Q: The target is a nucleotidyltransferase domain-containing protein from Candidatus Woesearchaeota archaeon.

Target sequence: MDINKVKRIARKYHLRILIMFGSQVQGKTHKESDLDLAFYPSTKIDEEKLLQELMDLFKRADIDLINLKTTHNHSVRYEILSTGKVLFEAEKGLKSKMEWHSYFDFVDFKKYYDLRSKLLDKKIEEMTAN

Starting minibinder: MDEIEELFEMMDELVEKMAAIKAAVKENEDLDSEVFKELRAVFNVLFKQFKELYKKLEKLVEEQQ

Predicted structure:
Amino acid sequence: MDINKVKRIARKYHLRILIMFGSQVQGKTHKESDLDLAFYPSTKIDEEKLLQELMDLFKRADIDLINLKTTHNHSVRYEILSTGKVLFEAEKGLKSKMEWHSYFDFVDFKKYYDLRSKLLDKKIEEMTAN
Amino acid sequence: MDEIEELFEMMDELVEKMAAIKAAVKENEDLDSEVFKELRAVFNVLFKQFKELYKKLEKLVEEQQ
């Protein structure tokens, strides 16, 4: 893989980070494993053209490309940032900073609040039943 | 029920502290890396305590079905 070509693509498409993740990084050998890439753009970009240039760079058509800025799945974003291999960073340590931000987003308390609300409702029903 | 109520009080306090850390991180995207490391360390301690209490809460709720 040509590091200079990676840098040119990342700068052309204004990427803050480019990460390889999934089975390719974790050493799991699965015959049908796609090349999983994730990116974080600093501005709106043509993702289809980015995908095509990445396919040319890696000489593969089986690339699964995820936009870390727009994905709504906090657990996937955190997993990618915490386990992925950095191919490009616009600033030293950017992956680490993004990982910390994604960790805080990933941890939420909805399940706890839902359980607490449910138990409170049950208690109120018991107190008002005759 | 006192045990469940006590757990709620302890867990609410932990959640409030963790929520404050999350808000501080989101408000200050340019926080220094040392500050991030310290906030993450504190958050992890709080979250570990929260998870332990949550498991205890689930058991108590199941026992009182």
């Amino acid at each position: 893989m040509d590091i200079n070509k990676v840098k040119r693509i990342a700068r052309k498409y204004h990427l803050r980070i480019l990460i390889m993740f999934g089975s390719q990084v974790q050493g799991k050998t699965h015959k049908e494993s796609d090349l999983d890439l994730a990116f974080y753009p600093s501005t709106k970009i043509d993702e289809e053209k980015l995908l095509q240039e990445l396919m040319d760079l890696f000489k593969r058509a089986d690339i699964d490309l995820i936009n870390l800025k727009t994905t709504h799945n906090h657990s996937v974003r955190y997993e990618i940032l915490s386990t992925g291999k950095v191919l490009f960073e616009a600033e030293k340590g950017l992956k680490s900073k993004m990982e910390w931000h994604s960790y805080f987003d990933f941890v939420d308390f909805k399940k706890y609040y839902d359980l607490r609300s449910k138990l409170l409702d049950k208690k109120i029903e018991e107190m008002t039943a005759n | 029920m006192d045990e469940i109520e006590e757990l709620f009080e302890m867990m609410d306090e932990l959640v409030e502290k963790m929520a404050a850390i999350k808000a501080a991180v989101k408000e200050n995207e340019d926080l220094d890396s040392e500050v991030f490391k310290e906030l993450r360390a504190v958050f992890n301690v709080l979250f570990k305590q929260f998870k332990e209490l949550y498991k205890k809460l689930e058991k108590l709720v199941e026992e009182q079905q």

A: All structures here are models, so every effect on binding is a prediction rather than a measurement.

Q: What do Lys22→Ser in the binder's first helix and Tyr54→Phe in its second do?

A: Predicted affinity falls. Binder Lys22 hydrogen-bonds to the backbone of target Phe104 and Val107, while binder Tyr54 lies against target Tyr112 and Leu115. Serine is probably too short to make those bonds, but the variant has no reliable placement in which to check. The starting design remains the incumbent, the best so far.

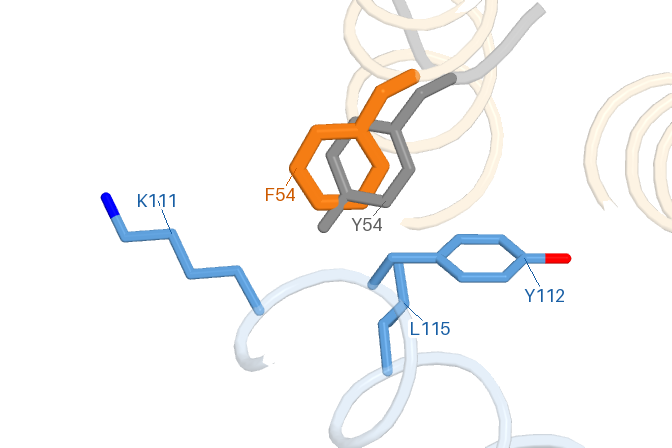
Tyr54→Phe near target Lys111, Tyr112 and Leu115, with the old side chain gray, the new one orange and target residues blue. Only one of the repeated predictions is pictured each time, with dashes for its possible hydrogen bonds; the discussion ignores those that don't recur across predictions.

Q: How about Val25→Glu with Lys26→Glu, both in the first helix?

A: The pair is computed to be unfavorable and is dropped. Val25 rests on target His101 and Phe104, whereas Lys26 has no lasting contact. The new pose is uncertain, though a charge may sit poorly against those rings.

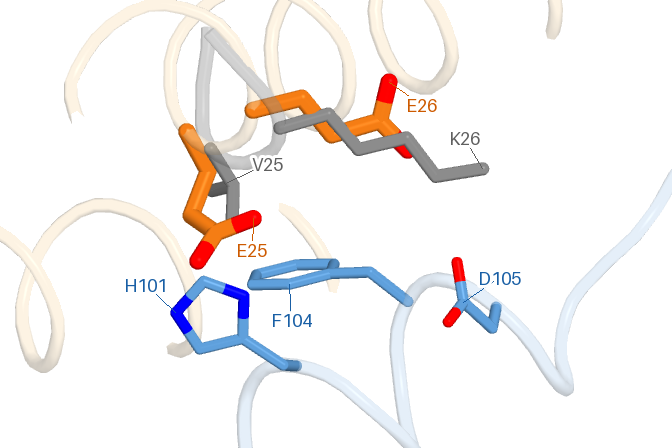
Val25→Glu and Lys26→Glu, laid onto the earlier pose, beside target His101, Phe104 and Asp105.

Q: And Phe8→Ala in the first helix, with Glu29→Phe in the loop?

A: Predicted affinity holds steady, so the incumbent stays. Alanine keeps the backbone hydrogen bond to target Tyr112 and contact with Arg116, but gives up packing on Tyr112 and Leu119. Binder Ile4 and Leu57 now cover Leu119, and Phe29 reaches target Met98 and His101, which the glutamate only grazed. Gains may offset losses.

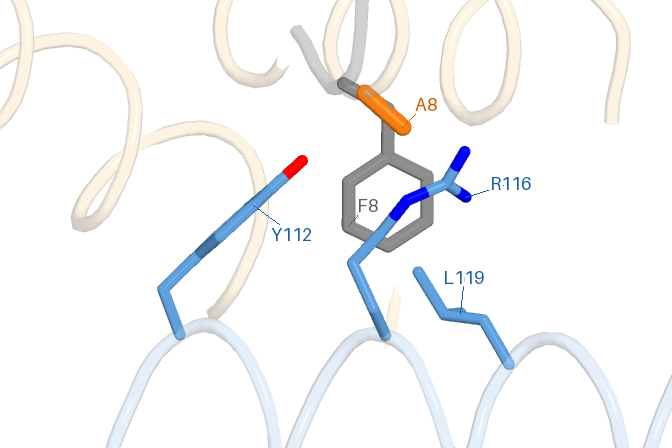
Phe8→Ala with target Tyr112, Arg116 and Leu119.

Q: What if Met11→Phe in the first helix accompanies Phe43→Glu in the second?

A: Predicted affinity falls, and neither is kept. Met11 touches target Tyr112, and Phe43 sits among target Tyr103, Phe104 and Val107. Burying a carboxylate in that hydrophobic patch is plausibly costly, but no dependable pose emerges to confirm it.

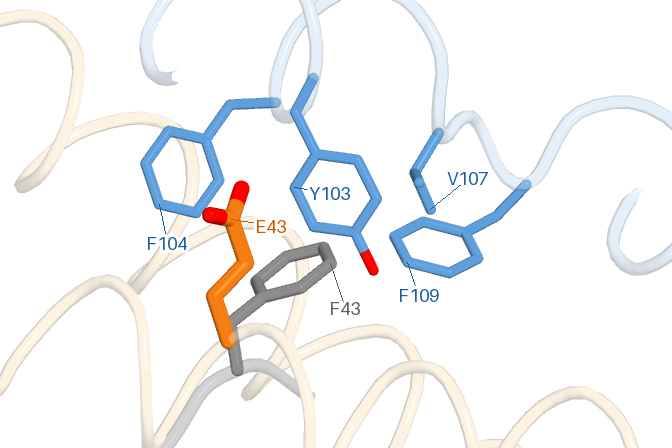
Phe43→Glu, overlaid on the earlier pose, with target Tyr103, Phe104, Val107 and Phe109.

Q: What about Phe8→Met and Met11→Pro, a turn apart in the first helix?

A: The computed effect is about neutral, leaving the incumbent in place. Proline, which tends to disrupt helices, loses the contact with target Tyr112. The binder shifts: Met8 meets target Arg116 and Leu120, and binder Leu31 reaches target Lys97 and Trp100, perhaps compensating.

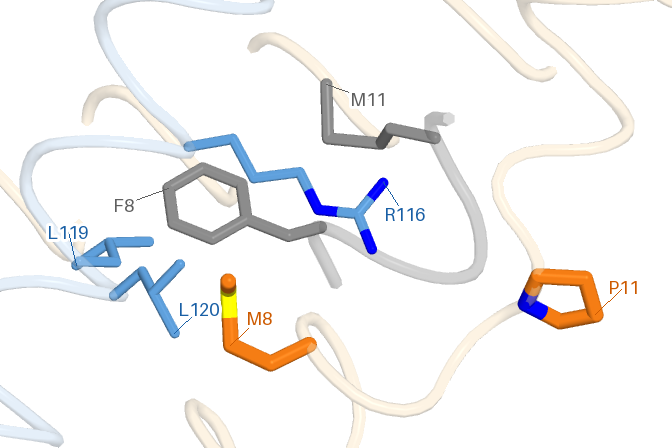
Phe8→Met and Met11→Pro near target Arg116, Leu119 and Leu120, with the old binder laid onto the new pose.

Q: How do Phe8→Tyr and Val25→Thr fare, toward opposite ends of that helix?

A: Together they are computed to be unfavorable and are set aside. Each introduces a hydroxyl at a packing site, one by target Tyr112 and Leu119, the other by His101 and Phe104. Burying either could carry a penalty, but the pose is too uncertain to tell.

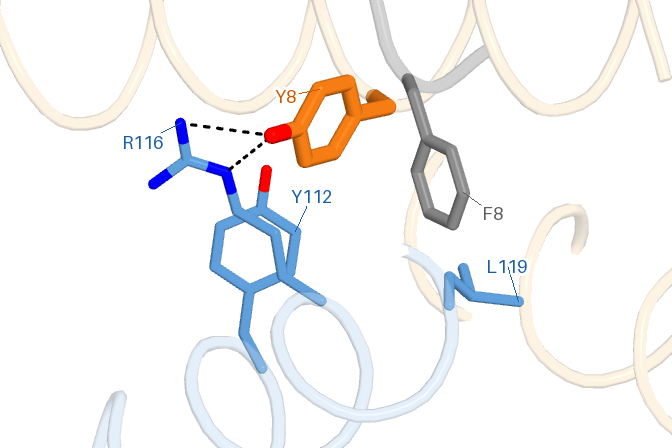
Phe8→Tyr alongside target Tyr112, Arg116 and Leu119.

Q: Suppose the loop takes Glu29→Leu and the second helix Phe50→Leu?

A: Predicted affinity falls, so the incumbent stands. Glu29 contributes little contact, while Phe50 lies against target Phe109 and Tyr112. Leucine may fit those rings less well, although this is inference without a trustworthy pose.

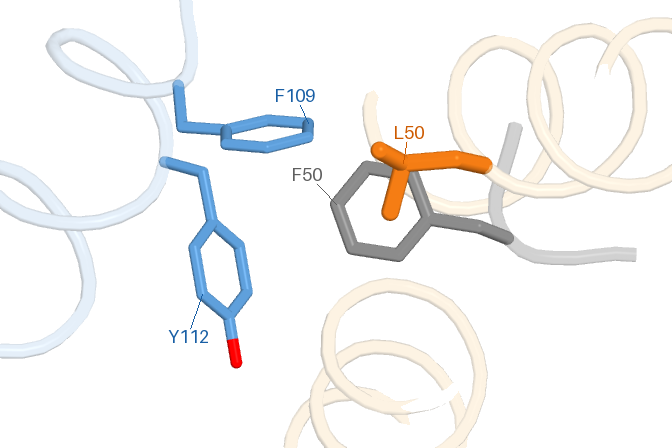
Phe50→Leu next to target Phe109 and Tyr112.

Q: And Leu39→Val with Phe43→Ile, both in the second helix?

A: This variant is computed to be unfavorable and is discarded. Leu39 only brushes target Phe104, but Phe43 spans Tyr103, Phe104 and Val107. The models cannot place the variant reliably. Since both isoleucine and glutamate at 43 appear in poorer variants, the ring itself may matter.

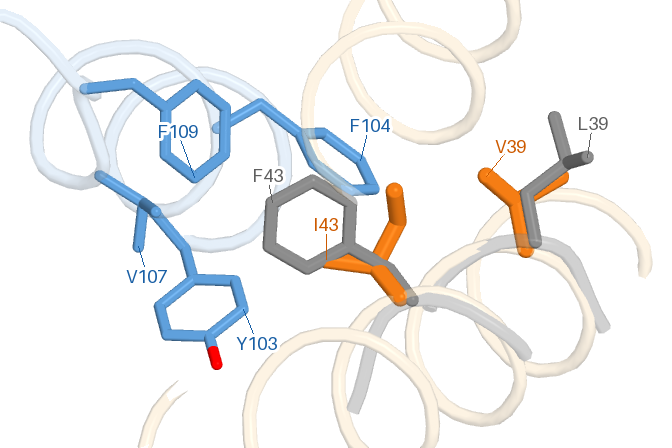
Phe43→Ile and Leu39→Val, superposed on the earlier pose, with target Tyr103, Phe104, Val107 and Phe109.

Q: What comes of Glu5→Lys and Phe8→Ile, early in the first helix?

A: Predicted affinity hardly moves, and the incumbent stays. The charge reversal removes a salt bridge to target Lys123. Ile8 retains the backbone hydrogen bond to target Tyr112 and touches Arg116, while binder Val61 picks up target Leu115. This end of the interface seems forgiving.

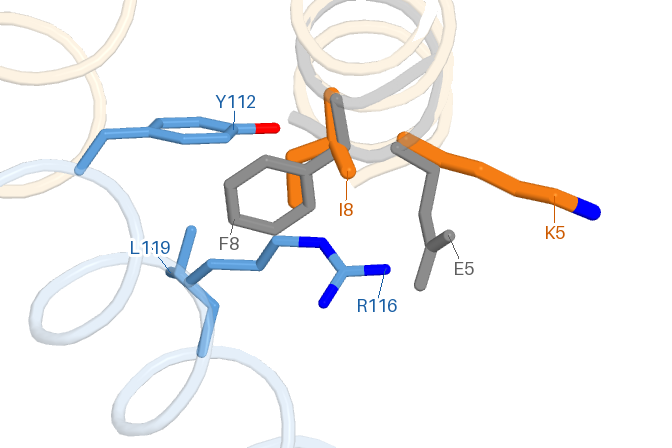
Phe8→Ile and Glu5→Lys near target Tyr112, Arg116 and Leu119, with the old binder fitted onto the new pose.

Q: How about Val15→Tyr in the first helix and Glu29→Ser in the loop?

A: Predicted affinity falls, and both are dropped. Glu29 is peripheral, whereas Val15 nestles among target Phe109, Tyr112 and Tyr113. Tyrosine may be too large for that space, though no convincing pose is available to show a clash.

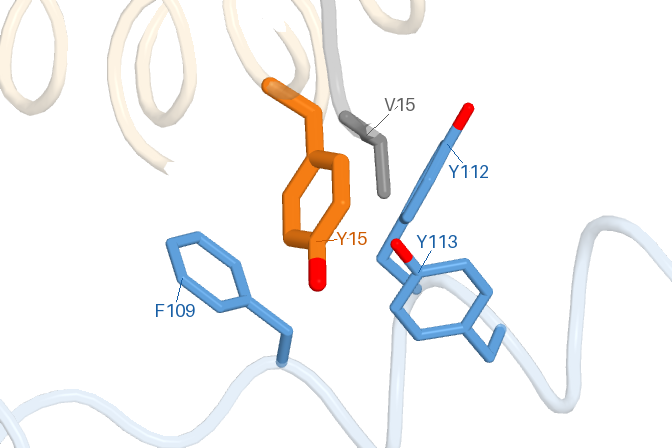
Val15→Tyr among target Phe109, Tyr112 and Tyr113.

Q: What do Lys26→His in the first helix and Asn44→Glu in the second do?

A: They leave predicted affinity about level, so the incumbent is unchanged. Neither residue at 26 engages the target steadily. Glu44 merely skims target Tyr103, where asparagine made a hydrogen bond, suggesting that this bond is dispensable.

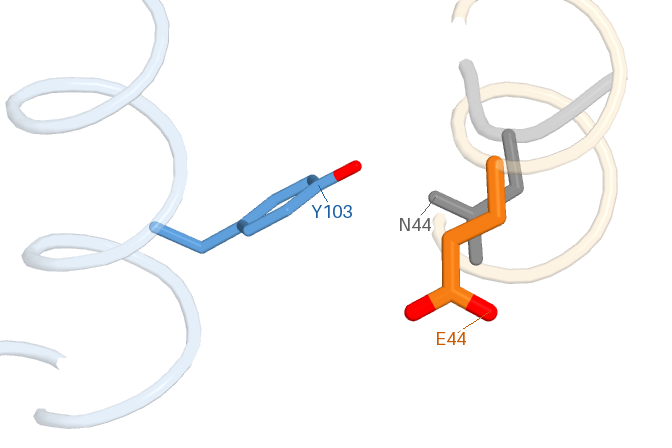
Asn44→Glu beside target Tyr103.

Q: And Phe36→Leu with Arg40→Phe, a turn apart in the second helix?

A: Predicted affinity rises, and this variant becomes the incumbent. Position 36 keeps target Trp100 and exchanges His101 for Lys97. Position 40 gives up a salt bridge to target Glu99, but its new ring lies against both Trp100 and Tyr103. Aromatic packing may be worth more here than an exposed ion pair, though the two mutations' contributions cannot be separated.

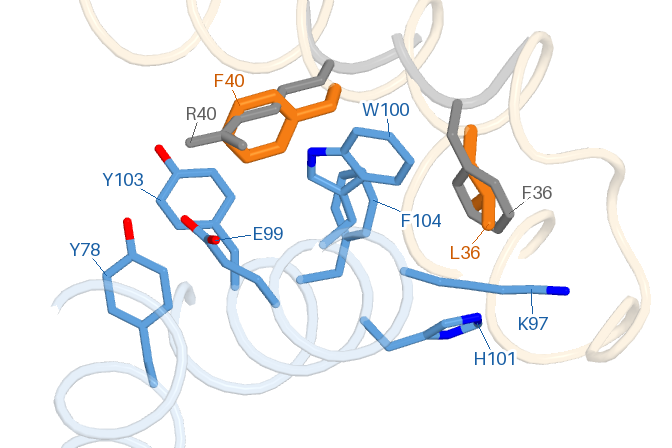
Arg40→Phe and Phe36→Leu amid target Lys97, Glu99, Trp100, His101 and Tyr103.

Q: On that background, what about Val25→Met in the first helix and Leu57→Tyr in the second?

A: Predicted affinity falls sharply, and the incumbent holds. Val25 faces target His101 and Phe104, and Leu57 touches target Leu115. Both replacements are bigger and might crowd the interface, but without a credible pose the cause stays open.

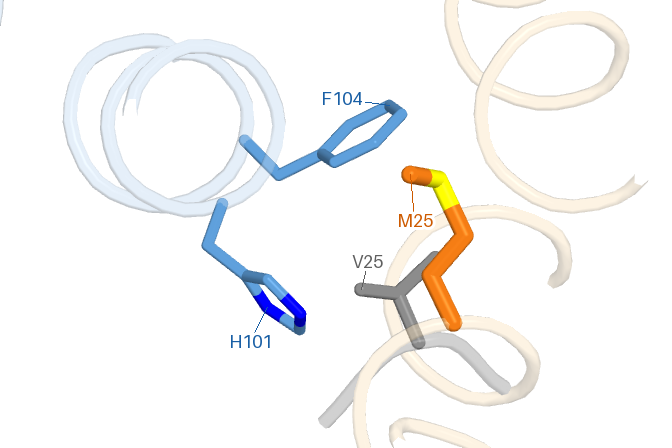
Val25→Met, placed on the earlier pose, near target His101 and Phe104.

Q: What happens with Val15→Ile in the first helix and Ser33→Met in the second?

A: The combination is computed to be favorable, and both carry forward. Ile15 keeps target Phe109 and Tyr112 but loses Tyr113. Where serine scarcely reached target Trp100, Met33 packs against it, Gly93 and Lys97. That extra nonpolar coverage is a plausible source of the gain, even as binder Lys22 loses its hydrogen bond to target Val107.

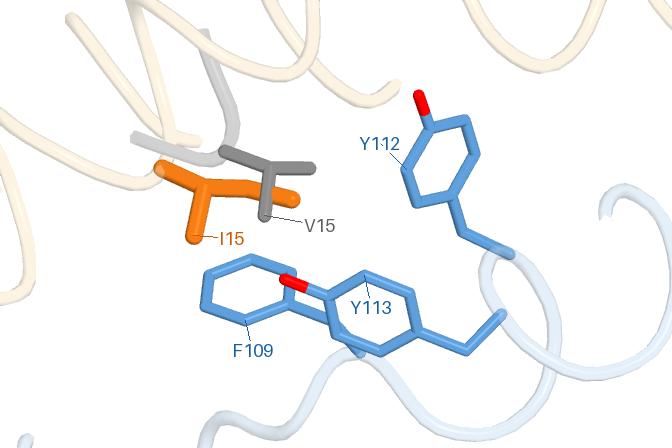
Val15→Ile with target Phe109, Tyr112 and Tyr113.

Q: And Glu5→Lys in the first helix with Leu36→Ile in the second?

A: They are computed to be strongly unfavorable and are rejected. Glu5 by now only grazes target Lys123, and Lys5 makes no stable contact. Ile36 keeps target Lys97 but loses Trp100, as do binder Met33 and Lys37. Because Glu5→Lys was tolerated earlier, suspicion falls on isoleucine, whose branch near the backbone may disturb the packing around Trp100.

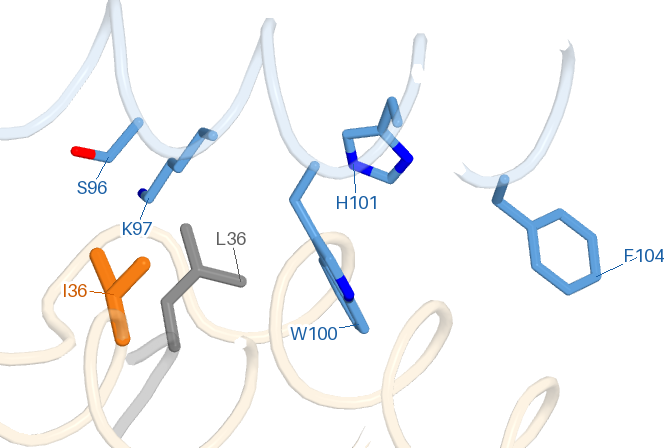
Leu36→Ile near target Lys97, Trp100, His101 and Phe104.

Q: How do Val25→Ala in the first helix and Asn44→Lys in the second fare?

A: Predicted affinity rises, giving a new incumbent with both. Ala25 releases target His101 but keeps Phe104, and Lys44 packs against target Tyr103 instead of hydrogen-bonding to it. Binder Lys22 also gains a salt bridge to target Asp105. A small residue at 25 may let the helix settle, consistent with the poorer glutamate, threonine and methionine variants, but Lys44 could also be responsible.

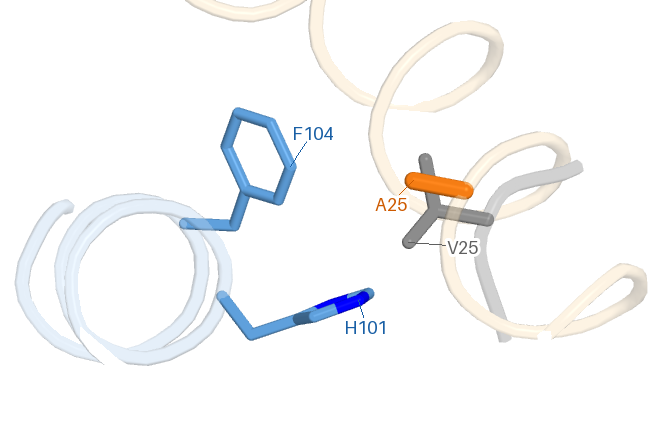
Val25→Ala beside target His101 and Phe104.

Q: What about Glu6→Arg in the first helix with Tyr54→Phe in the second?

A: Predicted affinity is essentially unchanged, and neither is adopted. Position 6 makes no regular contact either way, and Phe54 covers target Lys111, Tyr112 and Leu115 just as tyrosine does. The hydroxyl looks unnecessary, which points to Lys22→Ser in the first variant's decline, although the background differs.

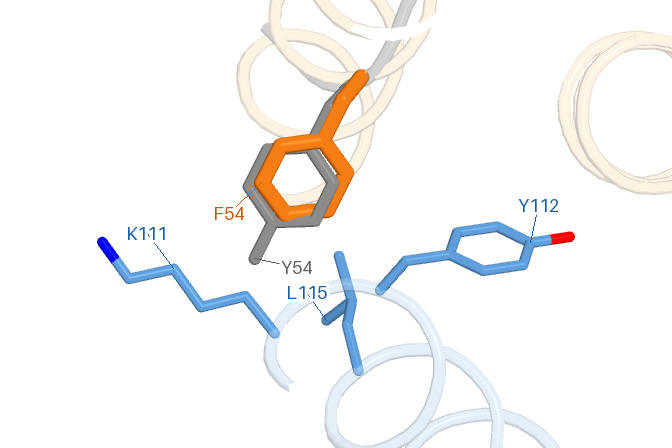
Tyr54→Phe against target Lys111, Tyr112 and Leu115.

Q: And Phe8→Gln in the first helix with Phe47→Ile in the second?

A: The pair is computed to be unfavorable, so the incumbent stays. Gln8 preserves the backbone hydrogen bond to target Tyr112 but loses the packing on Tyr112, Arg116 and Leu119. Ile47 still touches target Val107 and Phe109. Alanine, methionine and isoleucine were tolerated at 8, so polarity may be the problem, though the smaller residue at 47 could contribute.

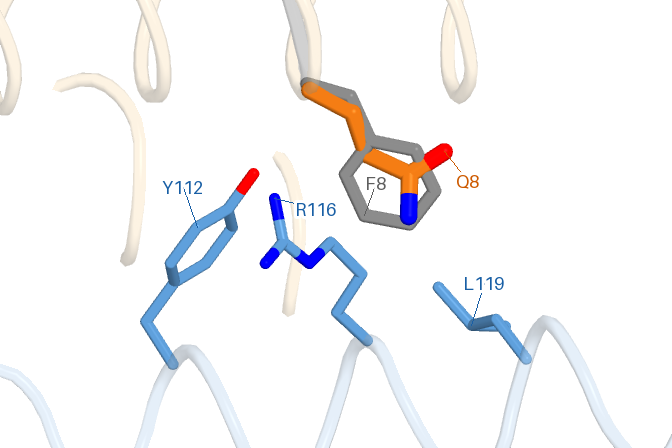
Phe8→Gln near target Tyr112, Arg116 and Leu119.

Q: Which design is best overall?

A: The one carrying Val15→Ile, Val25→Ala, Ser33→Met, Phe36→Leu, Arg40→Phe and Asn44→Lys. Its predicted affinity is far above the starting design's, and its interface is modeled with confidence.

Final sequence: MDEIEELFEMMDELIEKMAAIKAAAKENEDLDMEVLKELFAVFKVLFKQFKELYKKLEKLVEEQQ

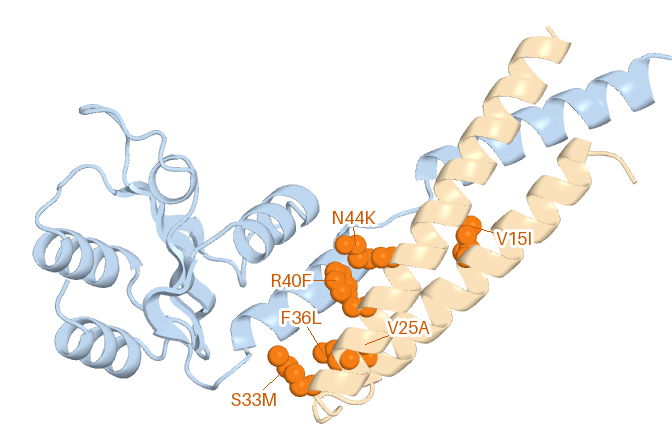
The final complex, with the target pale blue, the binder pale orange and side chains that differ from the start as orange spheres.

Q: What does this target want from a binder?

A: The predictions favor broad hydrophobic coverage of its aromatic residues. Binder Met33, Leu36 and Phe40 surround target Trp100. Phenylalanines at binder 40, 43, 47 and 50 follow the surface formed by target Tyr103, Phe104, Val107, Phe109 and Tyr112. The models also favor a modest aliphatic residue at binder 15 and a small one at 25, and accept several nonpolar residues at 8 and either tyrosine or phenylalanine at 54.

Charges sit at the margins, where binder Lys22 pairs with target Asp105, binder Asp12 with target Arg116, and binder Lys44 lies along target Tyr103. Since mutations came in pairs, the cautions are inferences: the predictions argue against polar residues at binder 8, 25 and 43, bulk at 15, 25 and 57, shortening Lys22, replacing the rings at 43, 47 and 50, and especially isoleucine at 36, where the modeled hold on target Trp100 loosens.